Designing a minibinder against a RiboL-PSP-HEPN domain protein, one substitution at a time

The target is a RiboL-PSP-HEPN domain-containing protein from Gammaproteobacteria bacterium.

Target sequence: MTEAARITKSHKYRAYSYTYLLMAVHKSIRRAQNSERDTFVDCLNVLLYSALAAEAFLNHIGPQVFPHWEPLKKKLSPQEKLDVIAAAKGVKFSWGAEPYQSLAEVIRFRNLVAHAETTDVDYTVLSDGRVVSSHWQSYCQLDVAERISASIEALIKTLPKELGVIVPQANTLAAEISEVT

Starting binder, a 68-residue minibinder: MKKKKSKKMYIRLLIKLLKIFIEAYFDNYDYDSDDGDDEDDPESSDKIIAEFLEFLLKVFDFFEEKIQ

A model of the two together, with the target as the first chain:
Amino acid sequence: MTEAARITKSHKYRAYSYTYLLMAVHKSIRRAQNSERDTFVDCLNVLLYSALAAEAFLNHIGPQVFPHWEPLKKKLSPQEKLDVIAAAKGVKFSWGAEPYQSLAEVIRFRNLVAHAETTDVDYTVLSDGRVVSSHWQSYCQLDVAERISASIEALIKTLPKELGVIVPQANTLAAEISEVT
Amino acid sequence: MKKKKSKKMYIRLLIKLLKIFIEAYFDNYDYDSDDGDDEDDPESSDKIIAEFLEFLLKVFDFFEEKIQ
């Protein structure tokens, strides 16, 4: 028997990037829920990681729909990616219904943050000391973060069956399964 | 309330897909079929084009129902 063992022991490490981004969501929401102060940054992270996880998920299933996904991956928005994937699979959905409404919402938030510029901002100080300074800043609250992250997780859990595409067996951390072989 | 914008967005997306495919497989000087030592394998290019066209037709047929 050859010592090389055909190098079949080398495992193709499957990096399901969207599941790692979901882990970042979970850690950020837990931190926000356990922090009495300064939840703004943790909620911002929840929203941004949720948007990134959703796009990473769409890029995970995109090659199953069209083998030449790479040019589309670089040039389509996340909403366009879902439109194209669903259309190619003949699956109808509505951007006005959950969880798709929340997906569109969080992608718009990410785009707003990514294109944030130095601008004139009107602000007010509320009687409890809170400052309302920017429209996208008002999204960075715990209740919004909880709603969006839950909707994105629901989307990632339910969409594969609707589209007939293959995803890891475990919902979030299936990346370690193949290491046993 | 109906969304007239969504019909225009689907048409615009179809055009965008076509442009992406053209840029990926016809415009790039460093594209694999142009950079190779072979003279542009016609069967390889035909398969890629056929796969893109098939994909575009699936998407177009679906959007056509929504555009009506």

Nothing here was measured in a lab: the structures are computed, and each effect is called from how a structure prediction model scores the interface.

1. The first candidate carries K16L, on the first helix of the binder, and is tested against the starting design, which is the first incumbent. The substitution is expected to hurt binding. In the incumbent, the binder's K16 forms a salt bridge with the target's E80, hydrogen-bonds to the backbone of K75 and lies against L76. L16 keeps only the L76 contact. Leucine has no charge to offer E80, which probably explains the loss. The incumbent stays.

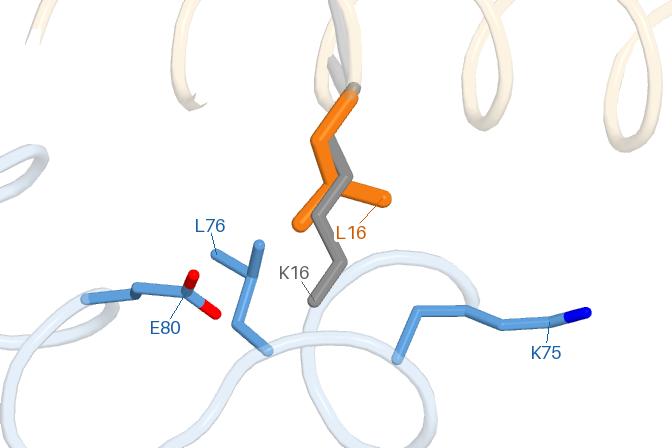
K16L, with the old side chain in gray, the new one in orange and the target's K75, L76 and E80 in blue. In every panel, a dashed line is a polar contact in that particular model; some don't hold up in repeat predictions, and the text doesn't count them.

2. Next comes A24D, further along the binder's first helix. Computed binding goes up, and this candidate becomes the incumbent. A24 rests against the target's P71, and D24 does the same, so the direct contact hardly changes. Elsewhere, the binder's L17 now also reaches L72 of the target. That is a modest change, and the contacts don't really explain the predicted gain.

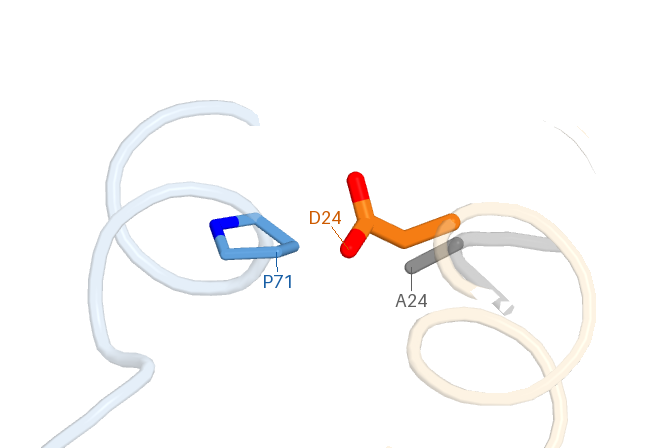
A24D beside the target's P71.

3. This candidate pairs K16N on the first helix with F55W on the second. The result is a large predicted loss, so the A24D design remains the incumbent. N16 gives up the salt bridge with the target's E80 and the hydrogen bond to K75, keeping a faint contact with L76. W55 still touches F66, L72, V84 and A88 of the target but loses V65. Asparagine's lack of charge may be part of the problem, and tryptophan's extra bulk another, but the pair can't be separated here.

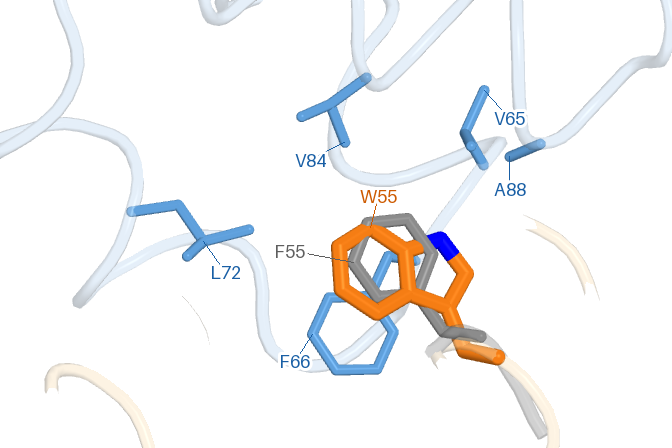
F55W, with the target's V65, F66, L72, V84 and A88.

4. I20V and D24G, both on the binder's first helix, are tried together. They are expected to reduce affinity, and the incumbent holds. V20 keeps the target's P71, L72 and K75 but no longer reaches L76, while G24 has only a trace of the old contact with P71. The binder's F21 picks up F66, which evidently doesn't compensate. Both new side chains are smaller and cover less of the target, a likely cause, though the shares of the two are unknown.

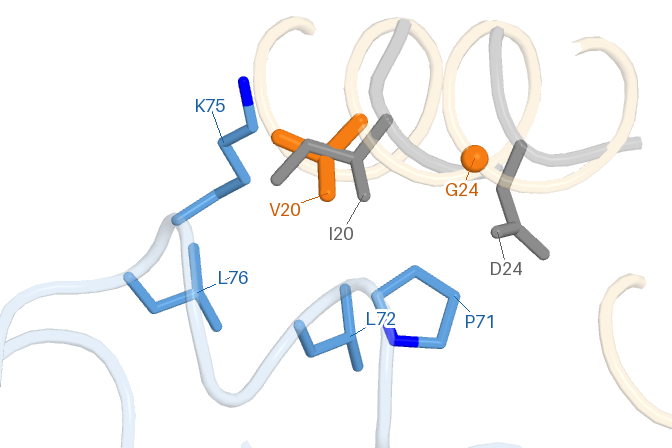
I20V and D24G, with the target's P71, L72, K75 and L76.

5. F55I changes the middle of the binder's second helix, alone this time. Computed binding goes down sharply, so nothing is carried forward. F55 touches V65, F66, L72, V84 and A88 of the target; I55 touches only F66 and P67. Two neighbors on the binder suffer as well: E51 loses its hydrogen bond to H68, and F52 its contact with F66. Isoleucine is greasy too, but it is smaller and has no aromatic ring, so it probably fills this pocket poorly.

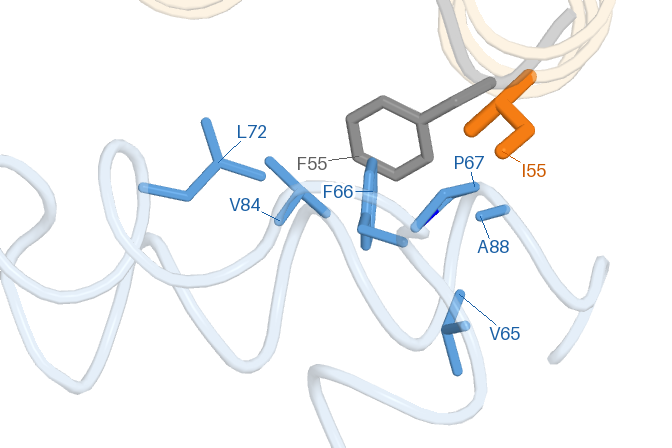
F55I, with the target's V65, F66, P67, L72, V84 and A88.

6. At position 62, near the end of the binder's second helix, F62W puts one aromatic in place of another. It brings a large predicted loss, and the incumbent stays. On paper W62 does well: it meets A86, A87 and F93 of the target and hydrogen-bonds to the backbone of V91, while the binder's E65 gains a salt bridge with K92. But the binder's V59 loses A88 and its F63 loses A87. The larger ring system may be disturbing its neighbors.

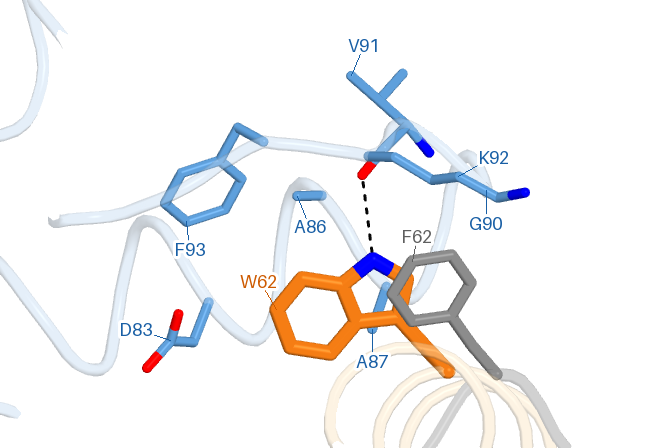
F62W, with the target's D83, A86, A87, G90, V91, K92 and F93.

7. I48K and E51R together place two positive charges at the start of the binder's second helix. This candidate is expected to bind less well, leaving the incumbent in place. I48 lies against the target's H68, whereas K48 hardly meets it. E51 both hydrogen-bonds to H68 and rests on it; R51 keeps the hydrogen bond only. Swapping a greasy side chain for a charged one plausibly costs contact with H68, but the two effects are not isolated.

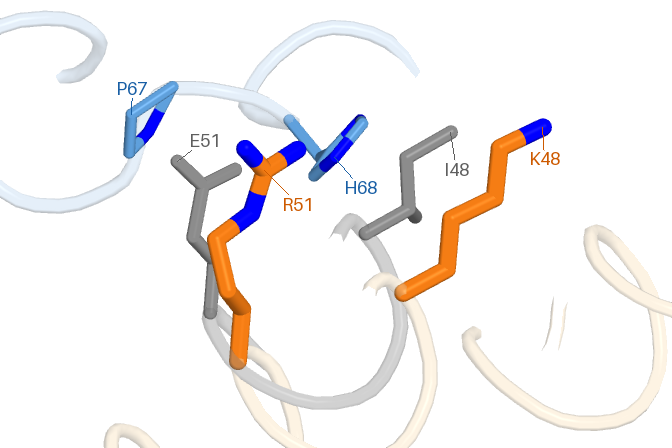
I48K and E51R, with the target's P67 and H68.

8. F63N sits next to position 62 on the binder's second helix. It is expected to hurt badly, and the design to beat is unchanged. F63 covers the target's A87. For N63 the model settles on no reliable position, so no contact can be credited to it. Asparagine is small and polar, a poor substitute for a large aromatic ring against a nonpolar alanine, and that is the likely reason.

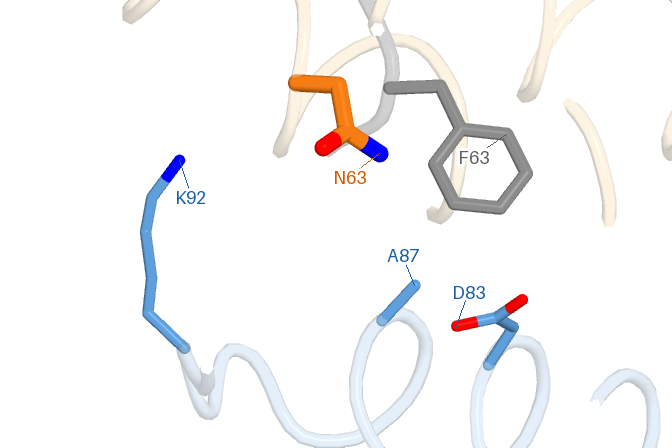
F63N, with the target's D83, A87 and K92.

9. K16Y on the first helix is joined by E51M on the second. Together they give another large predicted loss, and the incumbent survives. Neither new side chain is placed with any confidence. What disappears is clear enough: K16's salt bridge with the target's E80 and hydrogen bond to K75, and E51's hydrogen bond to H68. Neither tyrosine nor methionine carries a charge to replace the one it removes, which may matter at both sites, but the blame can't be divided.

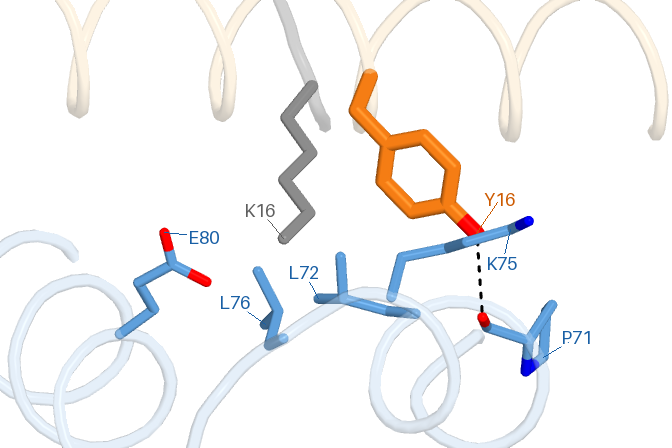
K16Y, with the target's P71, L72, K75, L76 and E80.

10. F62T and K66M both fall in the last turns of the binder's second helix. The pair is expected to enhance affinity, and both substitutions are carried forward in a new incumbent. T62 drops F62's contacts with V91 and K92 of the target but keeps A87 and G90, and adds a hydrogen bond to the backbone of A87. M66 now lies along K92, where K66 had only a slight contact with F93. The binder's E65 also forms a salt bridge with K92. Removing a positive charge near K92 may help, but neither substitution is tested alone.

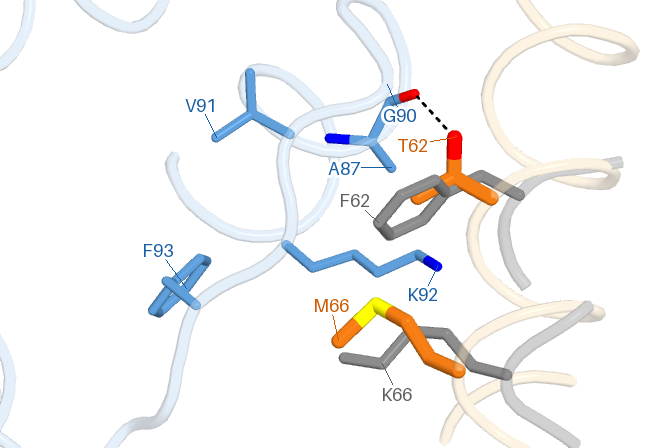
F62T and K66M, with the target's A87, G90, V91, K92 and F93.

11. K47R swaps one positive side chain for another at the start of the binder's second helix. Predicted affinity is essentially unchanged, so the incumbent is kept. Neither K47 nor R47 holds a steady contact with the target, and the charge is the same in both. With nothing gained or lost at the interface, a flat result is unsurprising.

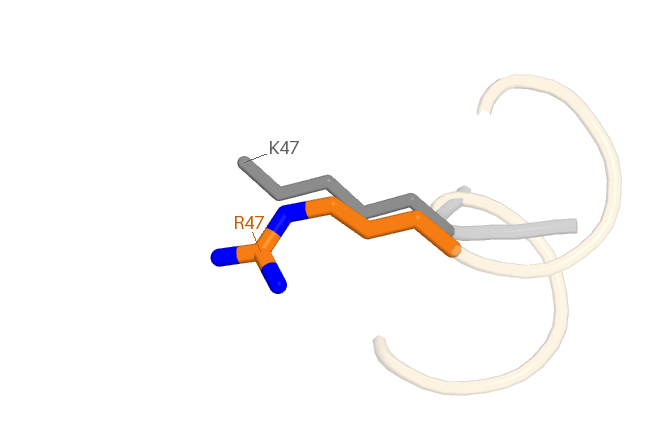
K47R, with no target residue close enough to be drawn.

12. K5R makes the same kind of swap in the loop before the binder's first helix. Again the computed effect is neutral, and the incumbent stays. This time the contacts do change: K5 only grazes the target's W95, while R5 rests on it and forms a salt bridge with D83, which L13 of the binder also reaches. Why these additions bring no predicted gain is not explained by the contacts.

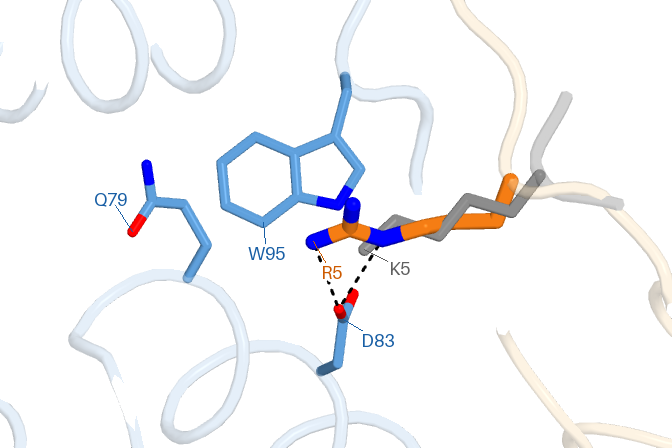
K5R, with the target's Q79, D83 and W95.

13. F52N and K58Q both alter the binder's second helix. Computed binding falls a long way, and the incumbent is retained. F52 covers the target's F66; N52 turns to H68 instead, hydrogen-bonding to its backbone. Q58 keeps K58's contact with A88. Around them, the binder's L17 and F55 lose L72, and E51 loses its hydrogen bond to H68. Giving up a greasy aromatic contact for a polar one is the likelier cost, though the pair leaves this open.

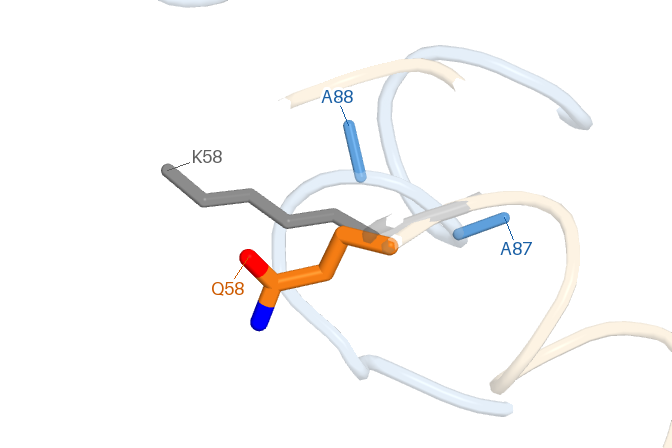
K58Q, with the target's A87 and A88.

14. F55Y differs from the incumbent by a single hydroxyl group, in the middle of the binder's second helix. Even so, a predicted loss follows, and F55 is kept. Y55 still meets V65 and F66 of the target and adds P67, but L72, V84 and A88 are gone. The binder's F21 and K58 also lose their contacts with F66 and A88. A polar group probably sits poorly among such nonpolar residues.

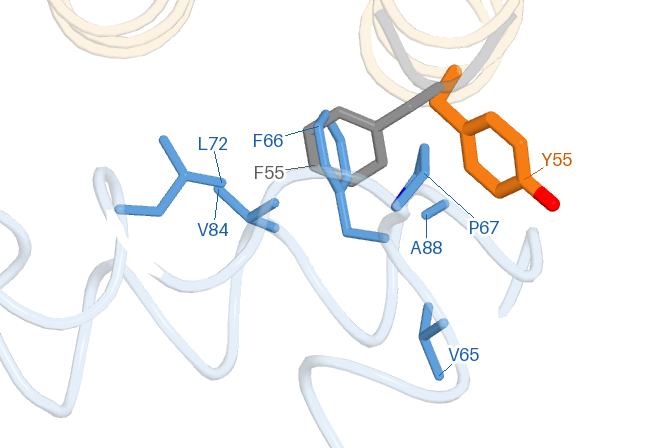
F55Y, with the target's V65, F66, P67, L72, V84 and A88.

15. The last candidate combines F52N with V59I, again on the binder's second helix. It is expected to reduce affinity, so the incumbent stands. N52 this time has only a weak contact with the target's H68 and none with F66. I59, by contrast, keeps A87 and A88 and adds F66 and V84. Since position 59 gains contacts, the loss of the aromatic at 52 is the more likely culprit, but that remains an inference.

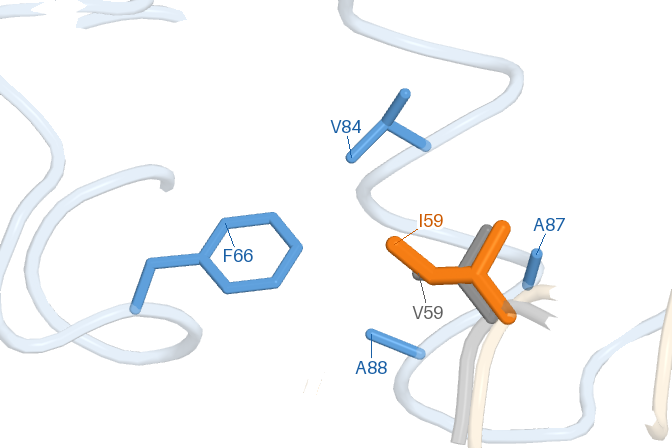
V59I, with the target's F66, V84, A87 and A88.

The best design overall is therefore the start plus A24D, F62T and K66M, with a large predicted gain over where it began.

Final binder: MKKKKSKKMYIRLLIKLLKIFIEDYFDNYDYDSDDGDDEDDPESSDKIIAEFLEFLLKVFDTFEEMIQ

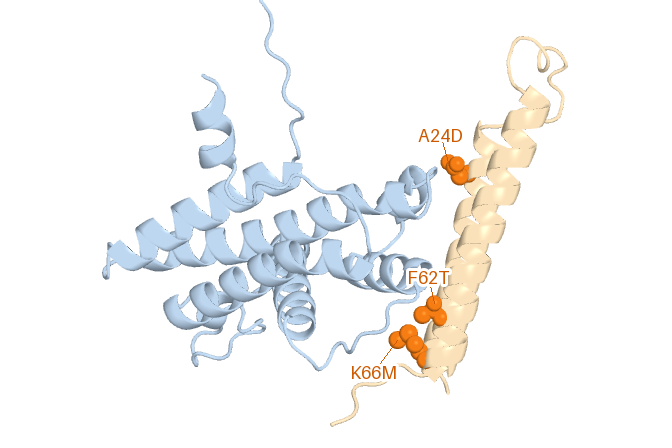
The whole final complex, target in pale blue and binder in pale orange, with the side chains that differ from the start as orange spheres.

What this target wants from a binder

The predictions favor a greasy core with charges placed around it. At the center is the binder's F55, set among V65, F66, L72, V84 and A88 of the target. Isoleucine and tyrosine each lose there on their own, and tryptophan loses in a pair, so phenylalanine looks best. F63, against A87, also wants to stay aromatic rather than become small and polar. F52, against F66, probably does too, though asparagine was only tried there in company.

Position 16 favors a positive side chain that can pair with E80; leucine alone is worse, and asparagine and tyrosine lose in pairs. E51, near H68, seems worth keeping, with the same doubt. Position 24 favors aspartate over alanine, for reasons the contacts leave unclear.

Near G90 and K92, tryptophan at 62 is best avoided, while threonine at 62 with methionine at 66 is favored as a pair. Lysine-to-arginine swaps at 5 and 47 are predicted to change little. Above all, new contacts alone are a poor guide: several candidates gain some and are still expected to bind less well.